# Tuning a helical minibinder against an AraC/XylS-type domain

A cysteine, set in a loop near a valine and a leucine, was the most distinctive residue of this site, which also offered clusters of threonines and aspartates. The target was an HTH araC/xylS-type domain-containing protein from Alphaproteobacteria.

Target sequence: MNSPTSLLPDIEDLMPDVERAQQYIGAHLDDAMTVGDVAAAAGVAHRTLYKHFHDTRGTSPMRYARDCRFAEVREALLQACPQDTVTTIAVQWGFCHLGRFSVEYRRRYGERPSETLRRGCPA

Starting 64-residue binder: SDEEIVEAFPIKLERIRRRYAGSSAEEQRRNIGLAYRQVRGMVEDPAALDRLRRQALREVARAQ

All structures were modelled, and every effect reported here reflects a computed interface score, not a measurement. Each variant was built on and compared with the current lead, initially the starting design.

## 1. V6L+K12M

In the binder's first helix, Val6 had no steady target contact, while Lys12 hydrogen-bonded to the backbone of target Val91. The variant was a far poorer predicted binder and was dropped. It had no reliable pose. Methionine cannot make lysine's side-chain hydrogen bond, but the effects of the mutations could not be separated.

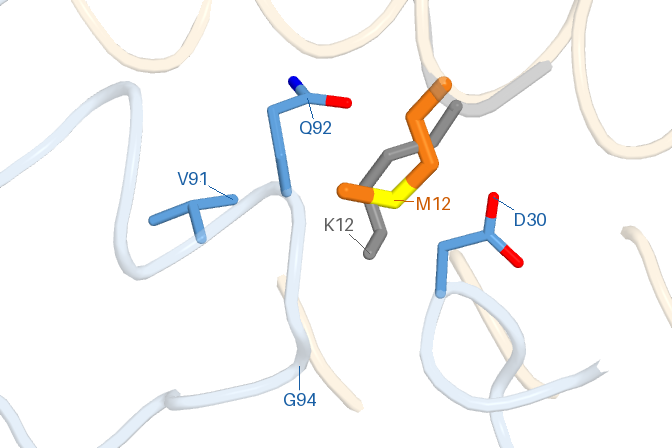
K12M overlaid on the earlier pose near target Asp30, Val91 and Gln92, with the old side chain gray, the new one orange and target residues blue. The close-ups each come from a single predicted structure, whose polar contacts are dashed; a bond that most other predictions lack is treated as absent in the text.

## 2. I5S+M42V

Binder Ile5 grazed target Thr87 and Val91, and Met42, in the second helix, packed against target Val91, Cys96 and Leu98. Predicted affinity was much lower, and the binder could not be placed confidently. Valine may have been too short for that hydrophobic patch, though serine also removed nonpolar surface.

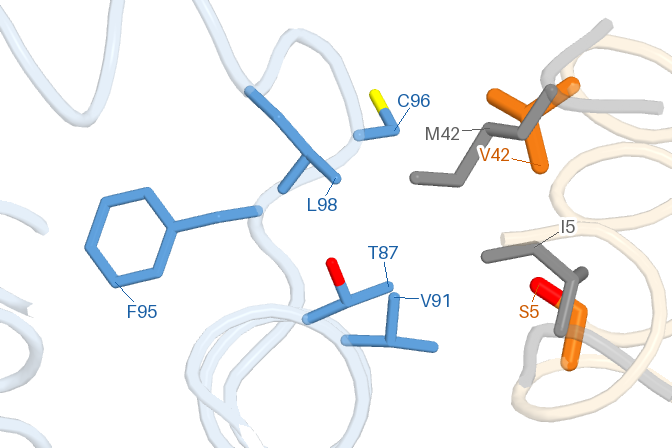
M42V and I5S overlaid on the earlier pose, with target Thr87, Val91, Cys96 and Leu98.

## 3. E4I+L34F

Binder Glu4 hydrogen-bonded to target Thr85 and lay against Thr85, Thr87 and Thr88, while binder Leu34 brushed target Ala32. The pair was computed to be strongly unfavorable, with no dependable pose. Isoleucine cannot accept a threonine's hydrogen bond, and phenylalanine may have been too bulky.

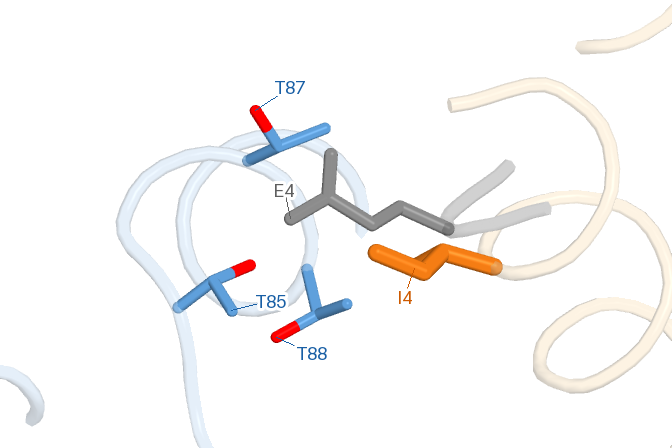
E4I overlaid on the earlier pose beside target Thr85, Thr87 and Thr88.

## 4. A8T+R19V

Binder Ala8 rested on target Val91 and made a backbone hydrogen bond to Gln92. Binder Arg19 formed salt bridges with target Asp30 and Asp31. A large predicted loss followed, and the pose became uncertain. Removing the positive charge beside those aspartates was a plausible cause, as was crowding at position 8.

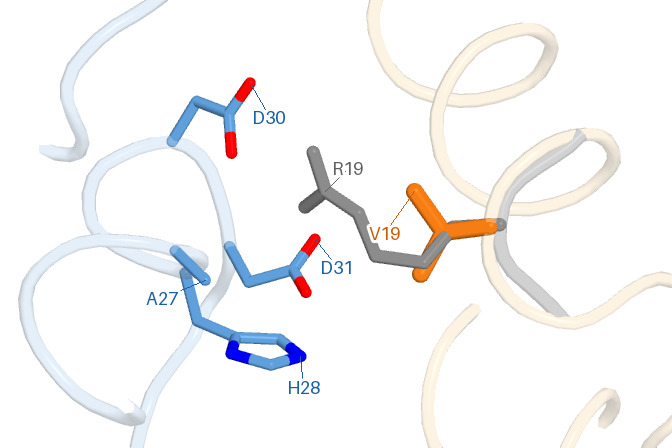
R19V overlaid on the earlier pose near target Asp30 and Asp31.

## 5. E4M+R30K

Binder Glu4 sat on the target's threonines, and binder Arg30 paired with target Asp37. The variant was far inferior by the score and lacked a convincing pose. Since lysine retained the charge, I suspected the missing carboxylate at position 4, although arginine's reach might also have mattered.

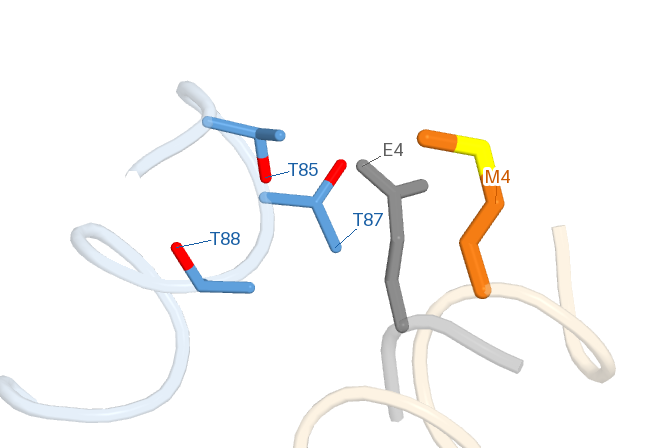
E4M with target Thr85, Thr87 and Thr88.

## 6. E4D+A8K

These mutations shortened the binder's acid facing target Thr85 and enlarged the alanine lying on target Val91. Predicted affinity fell steeply, so the starting design remained the current lead. No trustworthy pose emerged. Aspartate kept the carboxylate, whereas lysine put a long, charged chain where a methyl had fitted, making it the likelier culprit.

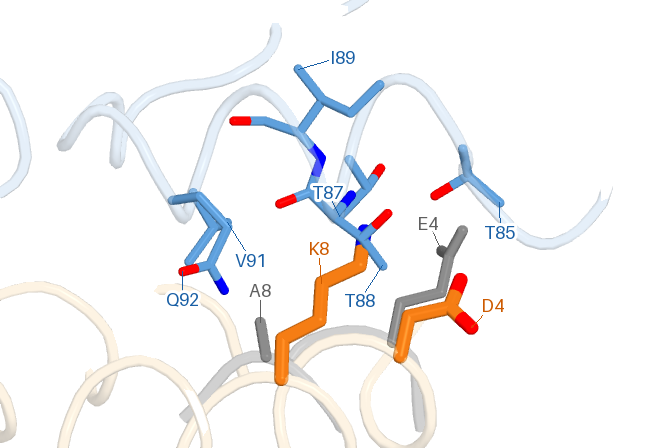
E4D and A8K overlaid on the earlier pose, with target Thr85, Thr88, Val91 and Gln92.

## 7. R19K+N31R

Binder Arg19 bridged target Asp30 and Asp31, while Asn31, in the binder's second helix, had no consistent partner. This was a better predicted binder and became the current lead. Lys19 kept the salt bridges and added a hydrogen bond to the backbone of target Ala27. Arg31 hydrogen-bonded to target Tyr24 and the Ala32 backbone. Arginine's length probably recruited an idle position, though neither mutation was tested alone.

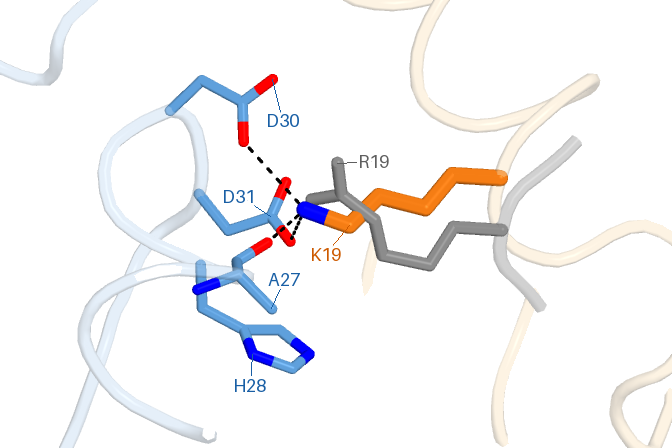
R19K with target Ala27, Asp30 and Asp31.

## 8. K19R+A35L

Binder Lys19 engaged the target's Ala27 backbone, Asp30 and Asp31, and binder Ala35 made no steady contact. The combination proved a large predicted loss and was set aside. Arg19 kept the salt bridges but lost Ala27, and Leu35 only skimmed target Ala32. Farther away, binder Ala8 lost its contacts with target Thr88, Val91 and Gln92, suggesting that the first helix sat less well.

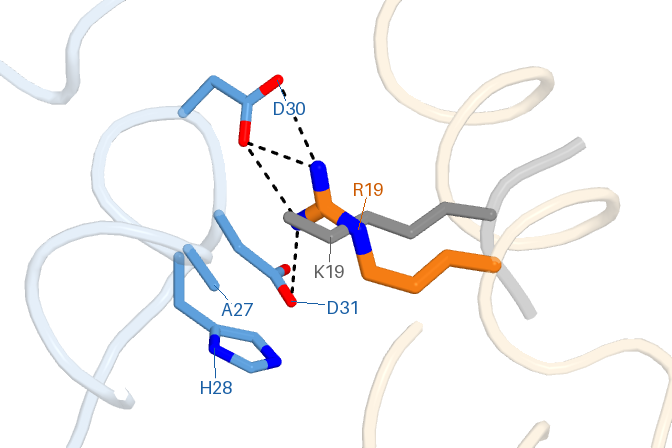
K19R with target Ala27, Asp30 and Asp31.

## 9. A8E+K12F

In the current lead, Ala8 packed against target Thr88 and Val91. Binder Lys12 lay on Val91 and hydrogen-bonded to the target backbone at Asp30, Val91 and Gln92. The variant was computed to be highly unfavorable and had no credible pose. Every enlargement of Ala8 had now accompanied a large predicted loss, hinting at tight space, though always alongside another mutation.

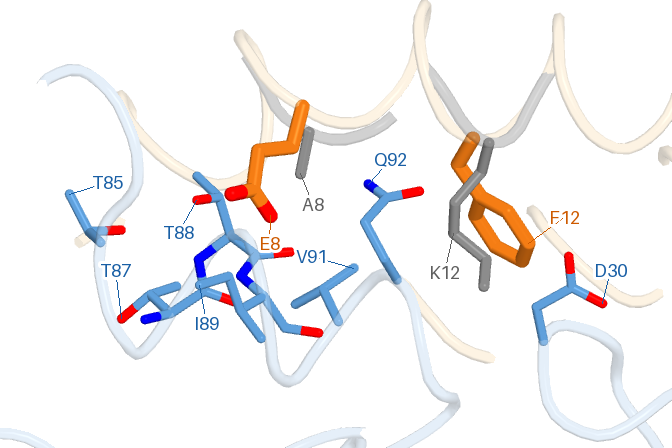
K12F and A8E overlaid on the earlier pose, with target Asp30, Thr88, Val91 and Gln92.

## 10. K12M+K19R

Binder Lys12 bonded to the target backbone around Val91, and Lys19 to target Ala27, Asp30 and Asp31. Predicted affinity was higher, and this became the current lead. Met12 gave up the hydrogen bonds but still packed on Val91, a natural partner for a flexible nonpolar chain, while Arg19 kept the salt bridges. Both mutations had appeared in losing variants, so their effects apparently depended on the surrounding sequence.

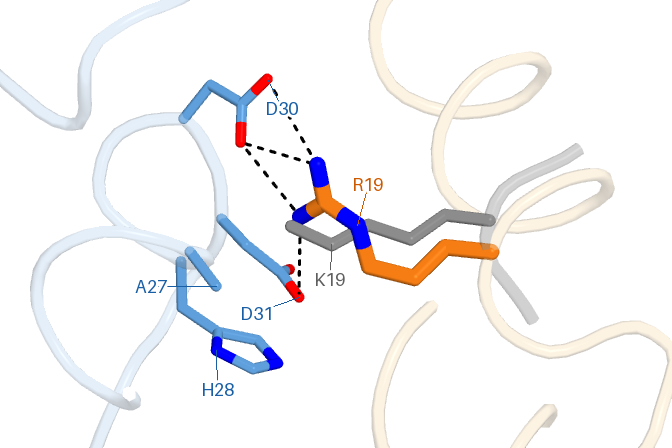
K19R beside target Ala27, His28, Asp30 and Asp31.

## 11. R19Q+Y20W

Binder Arg19 paired with target Asp30 and Asp31, and binder Tyr20 both hydrogen-bonded to and leaned on Asp31. The result was a much poorer predicted binder with no reliable placement. Losing the charge and the hydroxyl together probably weakened the hold on this acidic loop.

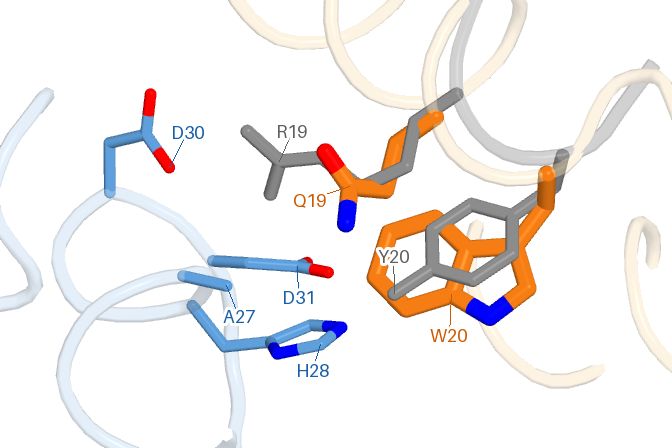
R19Q and Y20W overlaid on the earlier pose near target His28, Asp30 and Asp31.

## 12. L34G+Q38L

Binder Leu34 packed on target Ala32. Binder Gln38 lay against target Gly94 and hydrogen-bonded to the Val91 and Phe95 backbone. By the score, the variant was far inferior. The pose shifted: Leu38 lay against target Asp30, Asp31, Ala32 and Gly94, Gly34 made only glancing contacts, and binder Glu4 left Thr85. Glycine may have loosened the helix, and leucine could not satisfy the backbone groups.

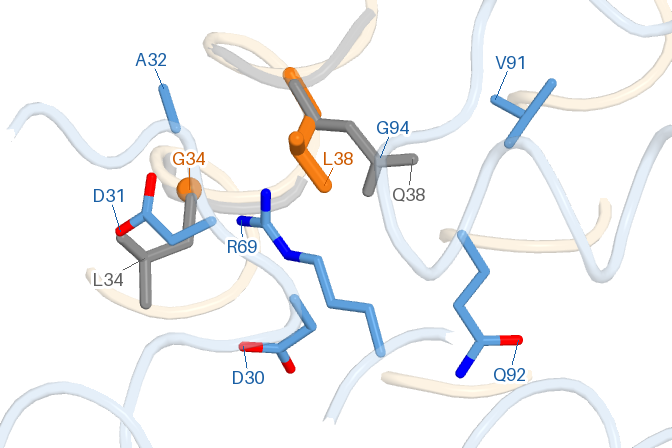
Q38L and L34G, with the old binder overlaid on the new pose, near target Asp30, Asp31, Ala32 and Gly94.

## 13. E4D+I11L

Binder Glu4 covered the target's threonines, and Ile11 packed against target Gln92. This gave a clear predicted loss and was not kept. Asp4 still hydrogen-bonded to Thr85 but no longer packed on Thr88, and Leu11 scarcely reached Gln92. Thinner packing at either position could have been responsible.

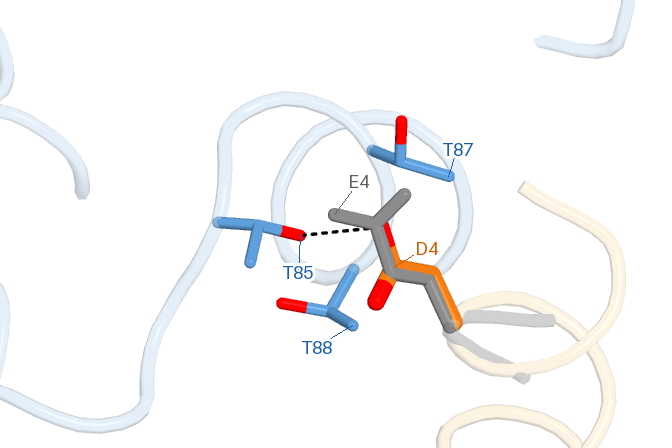
E4D with target Thr85, Thr87 and Thr88.

## 14. M12S+Y20D

Binder Met12 rested on target Val91, and Tyr20 on target Asp31. Predicted affinity dropped sharply, and no pose was well supported. Serine offered little surface for packing, while the new aspartate would probably have been repelled by Asp31.

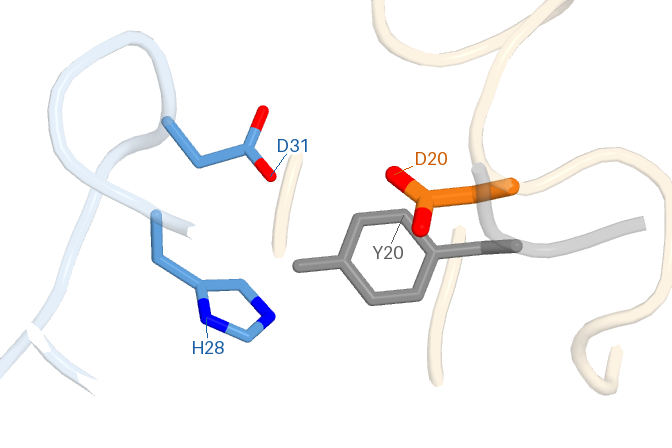
Y20D with target His28 and Asp31.

## 15. E7R+A35L

Binder Glu7 just brushed target Thr88, and Ala35 had no steady partner. The pair was computed to be favorable and became the current lead. Arg7 lightly touched target Gln83, Thr85 and Thr88, Leu35 grazed Ala32, and binder Ile5 now packed on Val91, while Ile11 lost its packing on Gln92. These marginal changes did not really explain the gain, particularly as A35L had also been part of variant 8.

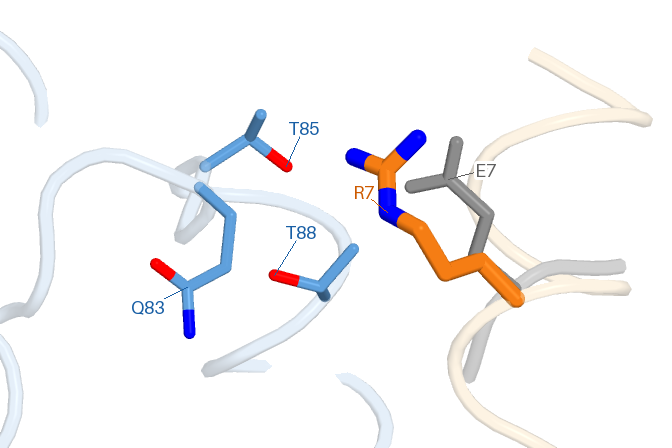
E7R with target Gln83, Thr85 and Thr88.

## 16. E4D+E44R

Binder Glu4 hydrogen-bonded to target Thr85, while Glu44, in a binder loop, had no steady contact. Predicted affinity was essentially unchanged, and the current lead stayed. Asp4 preserved the threonine contacts, and Arg44 found no partner. The shorter acid therefore seemed sufficient here, which cast some suspicion on the accompanying mutations in variants 6 and 13.

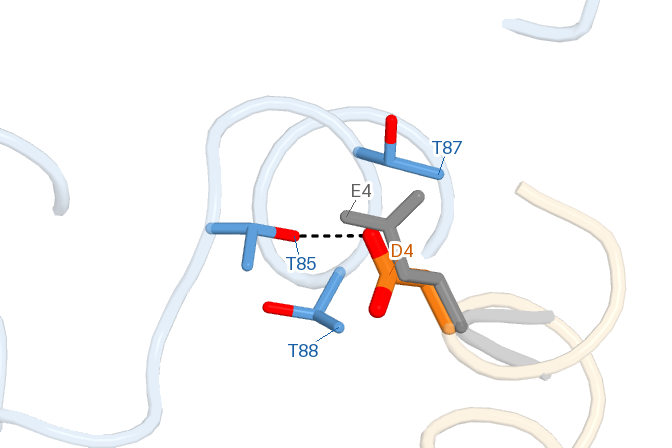
E4D beside target Thr85, Thr87 and Thr88.

## 17. R30E+L34M

Binder Arg30 formed a salt bridge with target Asp37, and binder Leu34 packed on target Thr34. The variant was a far poorer predicted binder and was discarded. Glu30 lost contact, Met34 packed on target Ala32, and binder Arg31 lost its bonds to target Asp31 and the Ala32 backbone. Reversing the charge opposite Asp37 was the likeliest cause.

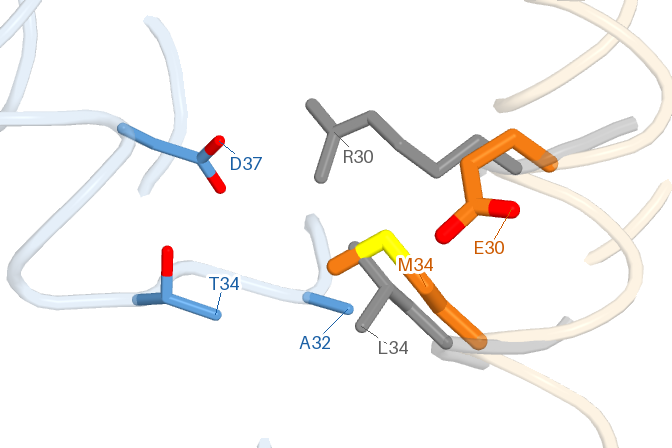
L34M and R30E with target Ala32, Thr34 and Asp37.

## 18. S1A+Q38S

Binder Ser1 skimmed target Thr87, and Gln38 packed against target Cys96. The variant was about level by the score and was not adopted. Ala1 made no steady contact and Ser38 only grazed Cys96, suggesting that neither original contact contributed much.

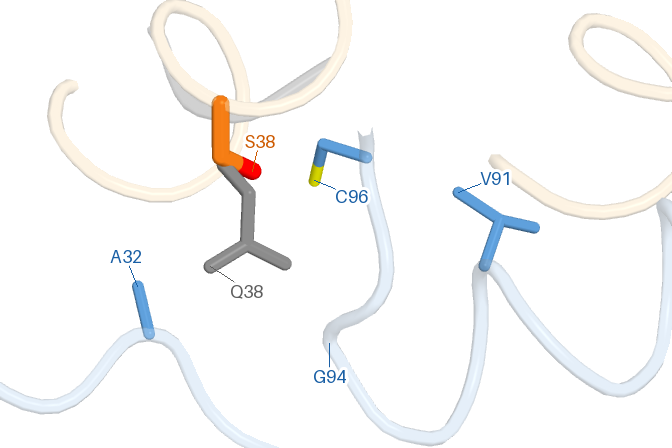
Q38S with target Ala32, Val91, Gly94 and Cys96.

## The final design

Variant 15 was the best overall, carrying E7R+K12M+N31R+A35L, with position 19 back at arginine. It was a far better predicted binder than the start, and its interface was modelled with confidence.

Final sequence: SDEEIVRAFPIMLERIRRRYAGSSAEEQRRRIGLLYRQVRGMVEDPAALDRLRRQALREVARAQ

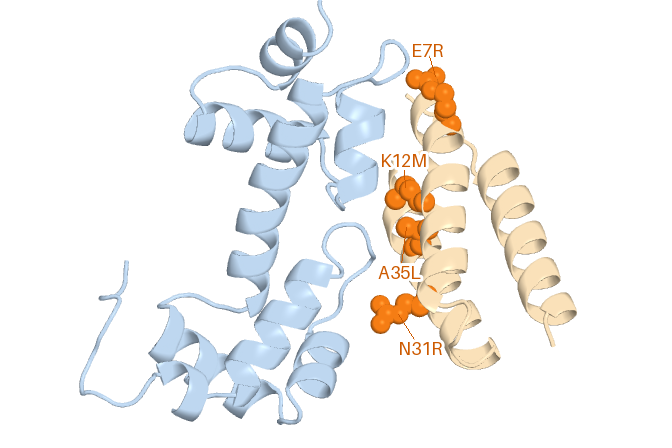
The final complex, with the target pale blue, the binder pale orange and side chains that differ from the start as orange spheres.

## What this target wants from a binder

Because mutations came in pairs, these preferences remain inferences. The predictions favored positive charge facing the target's aspartates: arginine or lysine at binder position 19 for Asp30 and Asp31, Arg30 for Asp37, and Arg31, which finally reached Tyr24, Asp31, Asp37 and the Ala32 backbone. Binder Tyr20 added hydrogen bonds to target His28 and Asp31.

They also favored nonpolar cover for target Val91 from binder Ile5, Met12 and Met42, the last extending to Cys96 and Leu98. The target's threonines suited an acid at binder position 4 and a small Ala8 against Thr88. Binder Arg15 hydrogen-bonded to target Gln92 but was never varied, while position 38 tolerated a smaller polar residue.

The predictions argued against acids at binder positions 20 and 30, neutral residues at 19, nonpolar ones at 4, enlarging Ala8, and shrinking Met12, Leu34 or Met42.